# Side-chain replacements in a minibinder against a Eubacteriales histidine kinase

Target histidine kinase (possibly a single domain): MIIINKGNIWDNIVEDIKEKTEELENSNNELRALNCTIVHEIKAPVRAIDGYARIFIEDYAQQVNVDGINLINNIRNICSDTLLLINKLLDYIKFAEVESTKELINLELLIKSTFDELLFGYTDEKKIHLQFEGKLPSILGDNILMKQVIINIISNSLKFTHNKEVAVITVGYTFENNENIFYIKDNGVGFDMKFSERLFGIFERMHSDSEFEGSGVGLAIVKKLINKLGGRVWIIGEVGKGACTYFTIREDNILK

Starting 92-residue minibinder: GLSIAQRFALGLLDRLIEAIDSVPHPVIQRYRSLFVAPLELERRVVLGEITQEEANELQDEFQRRVREDGDFDDDDPFYRAARDIHRERRRR

Predicted starting complex, target first:
């Protein structure tokens, strides 16, 4: 007979709750500071883009026709609109917090709708195919946070398959080593695995070469969000063959 | 062949999308489609694939679709802001 000392178990439970509470408070404060810094830092590149458009008009307009000038002026208007929307989001962040709730999520429908949304700007000439390998289980989670994970993974796959005649994104699920593993694979340009840790760094995008330009978008967010949900994320890629992003969902958040 | 102005505009648009996509901010990424949809449509205009009028119609369809799919309520302040910005831009 194994006798469990309930006093020791209770002390361990209380200490674990205290540690998790402190971790949550620290994470919340860090997220708030990061939110403000990152959103303010977006204004600088938007202003720089507007500045390049202005310089083009001032210095090179005589080398293009009126249609070309109008194209560049439209970019300036877009920068202004983007700054306006960013400022409204900053007001929201300053005066409100977004609360999350657990709900039942049909991942297949979420991925399909997100894929369609991200394809809005693509032409019929490029074939982009989304396919599923088997059936995905439903999960309990935060729909907003999970959509952010999906957006960032799929948008990267769309960017990495930009030069493919037929882009293929494959979504699947497997249960291995007592883990519920979801994957999103593309047939894009891929990457050398020695750079895999850079893909999850917040600042690595600013130093990426042309091959990885746009590859750092949102993978830092994916890692942070998945870790917050108690899972883990990793990516496997091969130059010329594509990439596959894997993430896990905790067993108590998988239905069945 | 793309003109010099087309290439420059596409480069600026791509960098603008990258600036938005590089933000690991949950609120910005929740509303990503409101930032990026008009940028992607402008890319198609710059490429000559659609006219500005067609882009405006597609943006109207996008706004309707995200509402019908339940992504945002009519009362959502950021959905309304993006819709109002689009309407004001269309008047210009």
């Amino acid at each position: 007979m194994i006798i469990i000392n309930k006093g020791n178990i209770w002390d361990n439970i209380v200490e674990d709750i205290k540690e998790k509470t402190e971790e949550l408070e620290n994470s919340n404060n860090e997220l708030r500071a990061l939110n403000c810094t990152i959103v303010h830092e977006i204004k600088a590149p938007v202003r720089a883009i507007d500045g390049y458009a202005r310089i083009f008009i001032e210095d090179y307009a005589q080398q293009v026709n009126v249609d070309g000038i109008n194209l560049i002026n439209n970019i300036r208007n877009i920068c202004s609109d983007t700054l306006l929307l960013i400022n409204k989001l900053l007001d929201y962040i300053k005066f409100a917090e977004v609360e999350s709730t657990k709900e039942l999520i049909n991942l297949e429908l979420l991925i399909k709708s997100t894929f369609d949304e991200l394809l809005f700007g693509y032409t019929d000439e490029k074939k982009i195919h989304l396919q599923f390998e088997g059936k995905l289980p439903s999960i309990l989670g935060d729909n907003i946070l999970m959509k952010q994970v999906i957006i960032n993974i799929i948008s990267n796959s769309l960017k990495f398959t930009h030069n493919k005649e037929v882009a293929v994104i494959t979504v699947g699920y497997t249960f291995e080593n007592n883990e519920n593993i979801f994957y999103i694979k593309d047939n894009g340009v891929g990457f050398d695995m020695k750079f895999s840790e850079r893909l999850f760094g917040i600042f690595e995008r600013m130093h990426s070469d042309s091959e990885f330009e746009g590859s750092g978008v949102g993978l830092a967010i994916v890692k942070k969000l998945i870790n917050k949900l108690g899972g883990r994320v990793w990516i496997i890629g091969e130059v010329g063959k594509g990439a596959c992003t894997y993430f896990t969902i905790r067993e108590d958040n998988i239905l069945k | 062949g793309l003109s010099i102005a087309q290439r420059f505009a596409l480069g600026l648009l791509d960098r603008l999308i990258e600036a938005i996509d590089s933000v690991p901010h949950p609120v910005i990424q929740r509303y990503r489609s409101l930032f990026v949809a008009p940028l992607e449509l402008e890319r198609r205009v710059v490429l000559g694939e659609i006219t500005q009028e067609e882009a405006n119609e597609l943006q109207d369809e996008f706004q309707r679709r995200v509402r019908e799919d339940g992504d945002f309520d009519d009362d959502d302040p950021f959905y309304r802001a993006a819709r109002d910005i689009h309407r004001e831009r269309r008047r210009r």

The site was a largely hydrophobic, helical surface. Binder helix 1 lay against target residues including Ile49, Phe56 and Ile75, the following loop covered Ile38 and Ile42, and helices 2 and 4 met the target stretch from Ile78 to Tyr92. All structures and outcomes here were computed, and none was checked experimentally. Each mutant was built from and compared with the best design so far, called the reference.

## Ala9Gly

Binder Ala9, in helix 1, rested against target Ile75. Incorporating Ala9Gly was predicted to reduce affinity. The binder shifted, Gly9 only grazed target Leu71, Ile72 and Ile75, and binder Ile4 left target Phe56. Losing the methyl group probably cost both packing and helix stability.

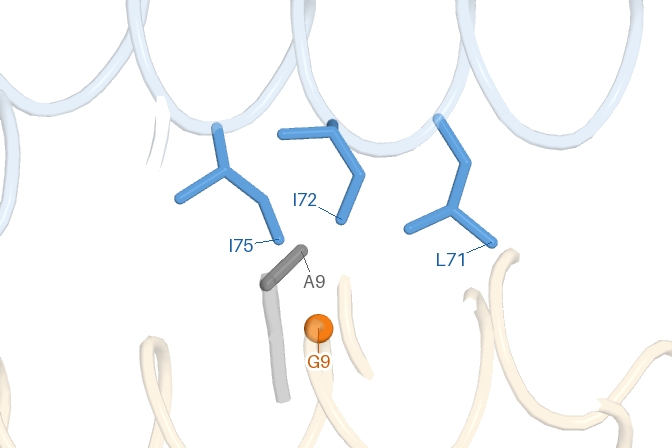
Ala9Gly, with the old side chain in gray, the new residue in orange and target Leu71, Ile72 and Ile75 in blue. Throughout, dashed lines are the polar contacts of just the one model drawn; the discussion ignores those that don't recur across predictions.

## Leu12Met/Ser22Glu

In helix 1, Leu12 sat among target Ile49, Ala53 and Ile75, while Ser22 had no lasting target partner. The model estimated that Leu12Met/Ser22Glu greatly diminished binding. In a shifted pose, Met12 kept both isoleucines but lost Ala53, and Glu22 found no partner. Branched leucine may have filled this hollow better, though neither replacement was tested alone.

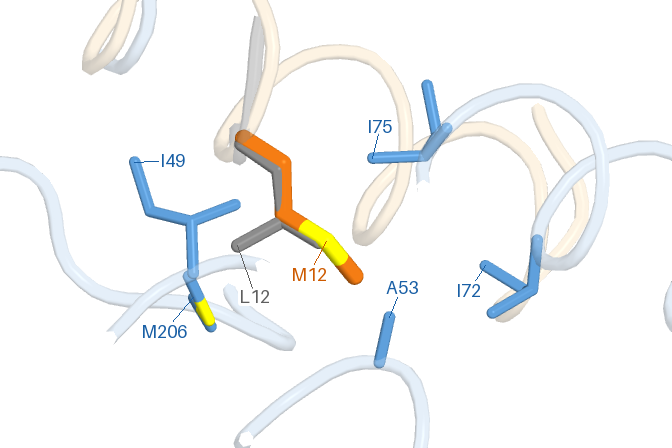
Leu12Met near target Ile49, Ala53 and Ile75.

## Phe62Met/Arg89Gln

Phe62, in helix 3, had no regular target contact, whereas Arg89, in helix 4, touched target Ile78 and formed a salt bridge with Asp81. With Phe62Met/Arg89Gln in the binder, affinity was expected to fall sharply. The complex could not be modelled reliably. Neutral glutamine cannot make a salt bridge, but Met62 might also have disturbed the binder's fold.

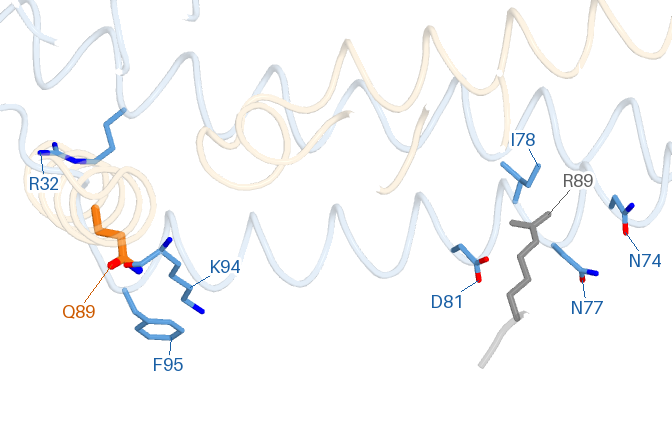
Arg89Gln overlaid on the reference pose, near target Ile78 and Asp81.

## Tyr31Phe

Tyr31, in helix 2, only brushed target Leu89. Incorporating Tyr31Phe was predicted to reduce affinity severely. Phe31 held no contact, and the binder moved, reaching target Phe203 while helix 4 lost packing against target Asp81, Leu84 and Lys88. The faint original contact did not explain why removing a hydroxyl mattered so much.

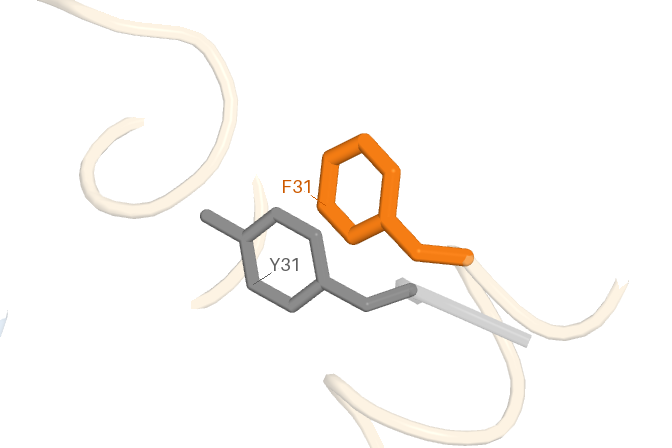
Tyr31Phe, with the reference binder overlaid on the mutant's pose.

## Phe78Tyr

Binder Phe78, in helix 4, nestled against target Lys88, Leu89 and Tyr92. The model estimated that Phe78Tyr greatly weakened binding. No trustworthy pose emerged. One possibility is that the added hydroxyl found neither room nor a hydrogen-bond partner.

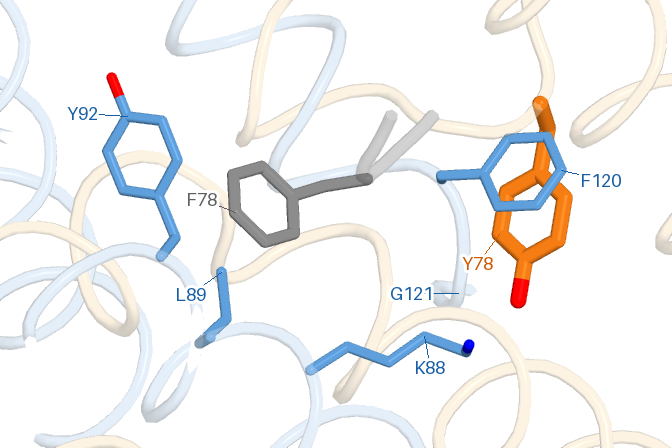
Phe78Tyr overlaid on the reference pose, beside target Lys88, Leu89 and Tyr92.

## Ser33Tyr/Glu42Val

In helix 2, Ser33 had no persistent target contact and Glu42 leaned on target Ile78. A binder carrying Ser33Tyr/Glu42Val was expected to lose much of its affinity. Its placement was uncertain. Valine's poorer helix propensity or tyrosine's bulk could have been responsible.

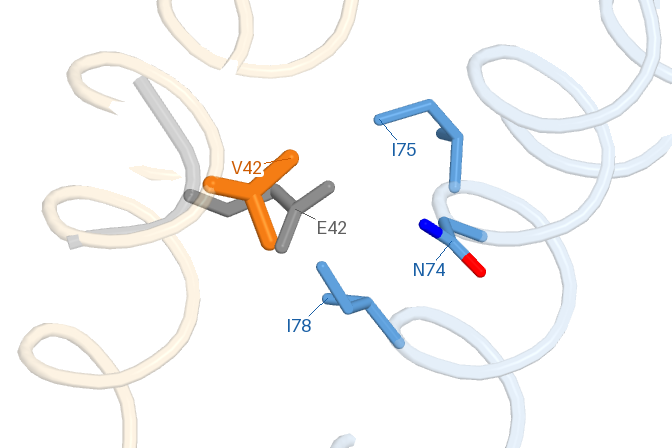
Glu42Val overlaid on the reference pose, near target Asn74, Ile75 and Ile78.

## Leu34Met

Leu34, in helix 2, made only glancing contact with target Leu85. Introducing Leu34Met cut predicted affinity steeply. The model settled on no dependable pose, and the contacts offered no explanation for so large an effect.

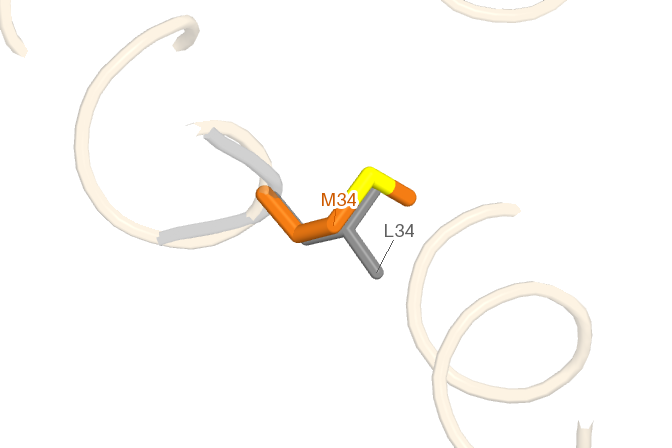
Leu34Met overlaid on the reference pose.

## Leu13Asp/Val66Ile

Leu13, in helix 1, pressed against target Ile75, while Val66, in helix 3, had no stable target partner. By the model's estimate, Leu13Asp/Val66Ile greatly diminished binding. The mutant could not be placed with confidence. A charge beside a hydrophobic surface seemed the likelier cause, although Ile66 could have contributed.

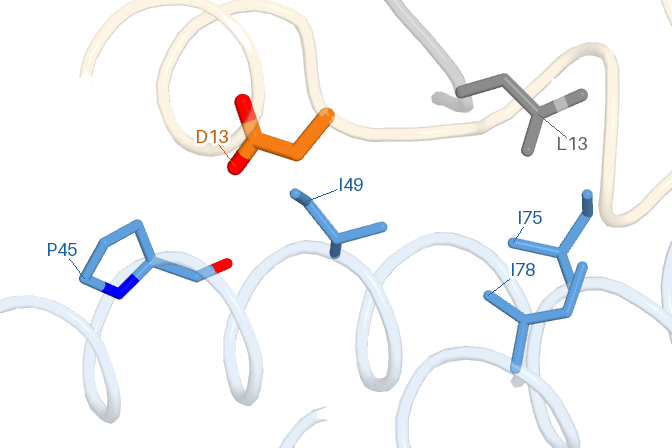
Leu13Asp overlaid on the reference pose, near target Ile49, Ile75 and Ile78.

## Val23Ser/Tyr79Phe

Val23, in the loop after helix 1, touched target Ile38 and Ile42, and Tyr79, in helix 4, had no consistent target contact. With Val23Ser/Tyr79Phe in the binder, affinity was expected to rise, and this mutant replaced the starting design as the reference. The pose shifted, Ser23 kept only Ile42, and Phe79 gained no partner. These contacts did not explain the gain, which may have come from the loop's shape or from packing within the binder.

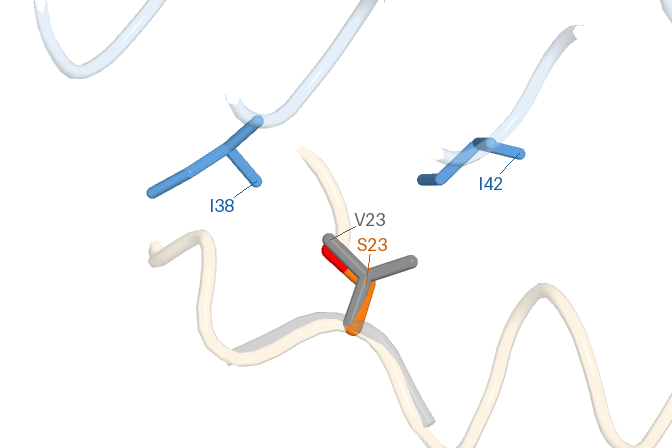
Val23Ser beside target Ile38 and Ile42.

## Phe78Tyr, revisited

In the new reference, binder Phe78 contacted target Leu85, Lys88 and Leu89. Incorporating Phe78Tyr was again predicted to reduce affinity sharply. Tyr78 held none of those contacts, and binder Ile28 lost target Leu89 as helix 2 reached target Phe203. The same result in both backgrounds suggested that this patch tolerated the hydroxyl poorly.

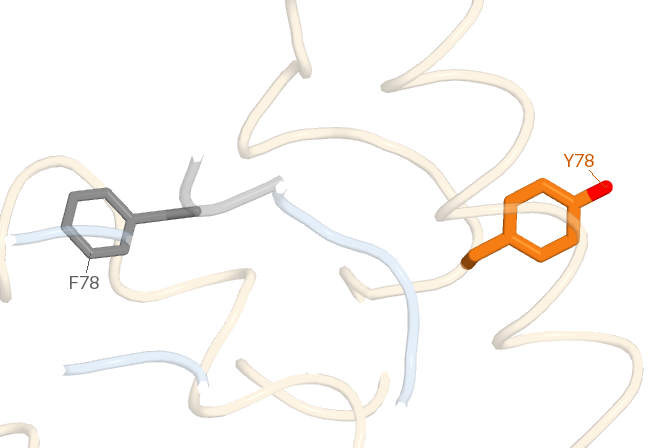
Phe78Tyr, with the reference binder overlaid on the mutant's pose.

## His25Tyr

Binder loop residue His25 hydrogen-bonded to target Asn35 and lay against both it and Ile38. The model estimated that His25Tyr diminished binding. Tyr25 retained only Ile38, while its neighbours in the shifted binder met target Lys224, Leu225 and Lys228. Those additions apparently did not make up for the lost hydrogen bond.

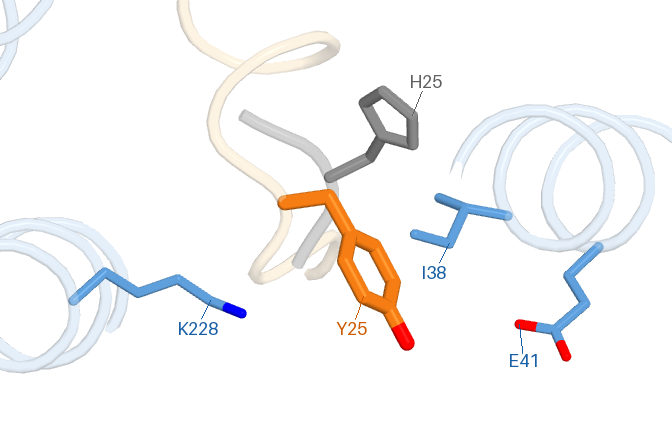
His25Tyr near target Ile38, Glu41 and Lys228.

## Gln6Glu/Ala19Gly

In helix 1, Gln6 skimmed target Leu71 and Ala19 sat on target Pro45. For a binder carrying Gln6Glu/Ala19Gly, computed affinity fell steeply. In the altered pose Glu6 packed against Leu71, but Gly19 left Pro45, and binder Ser23 and Ile28 lost target Ile42 and Leu89, respectively. Glycine may have loosened the helix and adjoining loop, though its effect was not isolated.

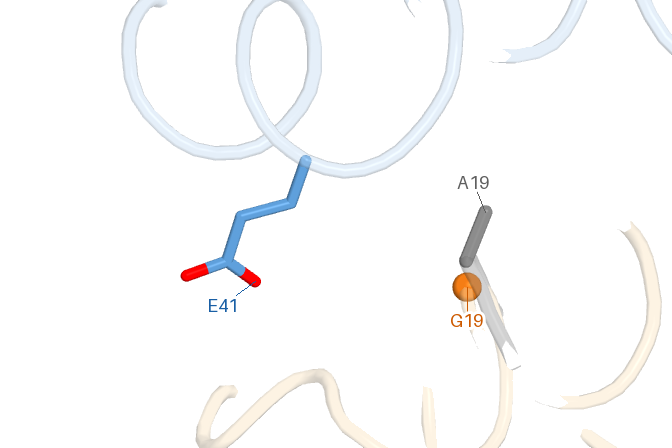
Ala19Gly near target Glu41.

## Phe78Ile

Binder Phe78 still lay against target Leu85, Lys88 and Leu89. Incorporating Phe78Ile was predicted to boost affinity, and the mutant became the reference. The new isoleucine touched target Lys88, Leu89 and Tyr92, and a shift brought binder Val27 onto target Ile93 and binder Ile28 onto target Val39. A smaller, wholly nonpolar side chain plausibly let the helices settle more snugly, whereas the larger, more polar tyrosine hindered them.

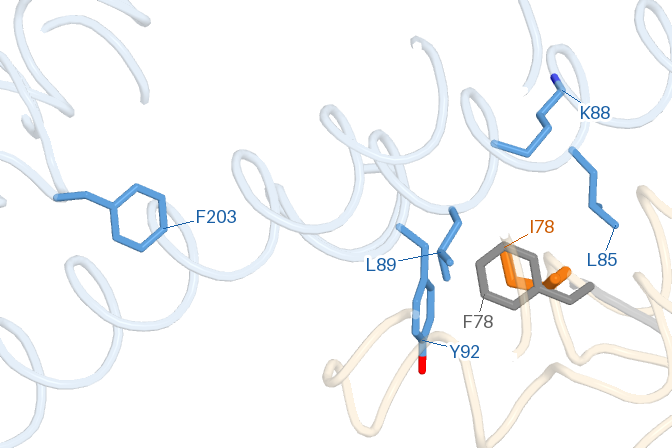
Phe78Ile among target Leu85, Lys88, Leu89 and Tyr92.

## Ala9Arg/Ile85Ala

Binder Ala9 touched target Ile75, and Ile85, in helix 4, covered target Asp81, Leu84 and Leu85. The model estimated that Ala9Arg/Ile85Ala greatly diminished binding. It produced no reliable complex. Arginine may have crowded a spot suited to a methyl group, and alanine at position 85 may have left a gap.

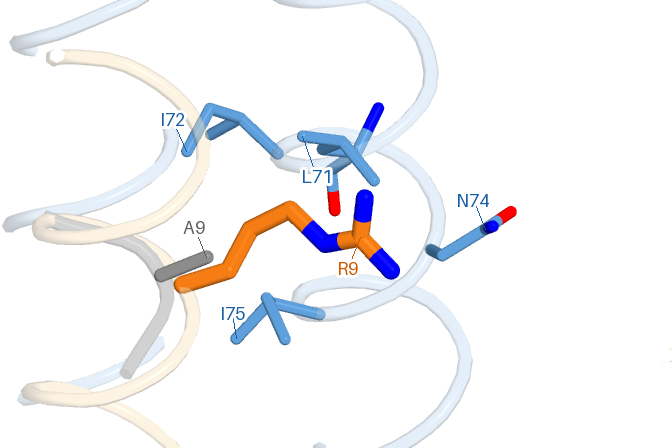
Ala9Arg overlaid on the reference pose, near target Leu71, Ile72, Asn74 and Ile75.

## What this target wants from a binder

The best design overall carried Val23Ser/Phe78Ile/Tyr79Phe and had a confidently predicted interface: GLSIAQRFALGLLDRLIEAIDSSPHPVIQRYRSLFVAPLELERRVVLGEITQEEANELQDEFQRRVREDGDFDDDDPIFRAARDIHRERRRR

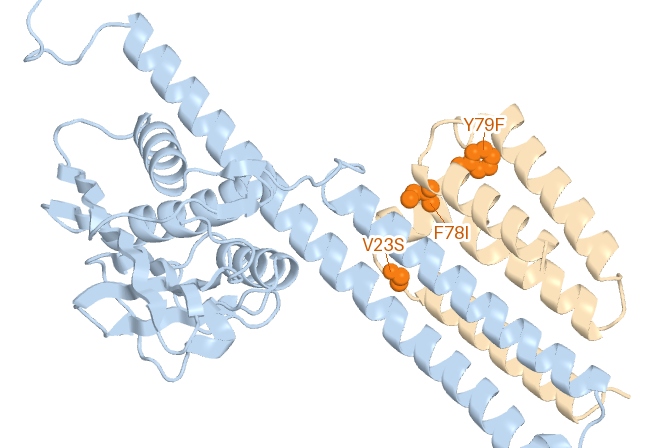
The final complex, with the target in pale blue, the binder in pale orange and the side chains changed from the start as orange spheres.

The predictions favored a nonpolar face on binder helix 1, with Phe8, Leu12, Leu13 and Leu16 covering the surface around target Ile49, Phe56 and Ile75, and small alanines at positions 9 and 19. In the loop, they preferred His25, hydrogen-bonded to target Asn35, over tyrosine. Ser23 and Phe79 were favored as a pair, with neither tested alone.

Around target Leu85 and Leu89, the modelled interface rested on binder Val27, Tyr31, Phe35, Ile78 and Ile85. Binder position 78 gave the clearest preference, with isoleucine ahead of phenylalanine and tyrosine far behind. A positive charge near target Asp81 also looked useful, with the salt bridge supplied by Arg89 at the start and Arg92 at the end.

The predictions argued against glycine in helix 1 and, on evidence from paired replacements only, against charged residues facing target Ile75. They also favored keeping Tyr31 and Leu34, where seemingly mild replacements carried large computed penalties despite little initial contact with the target.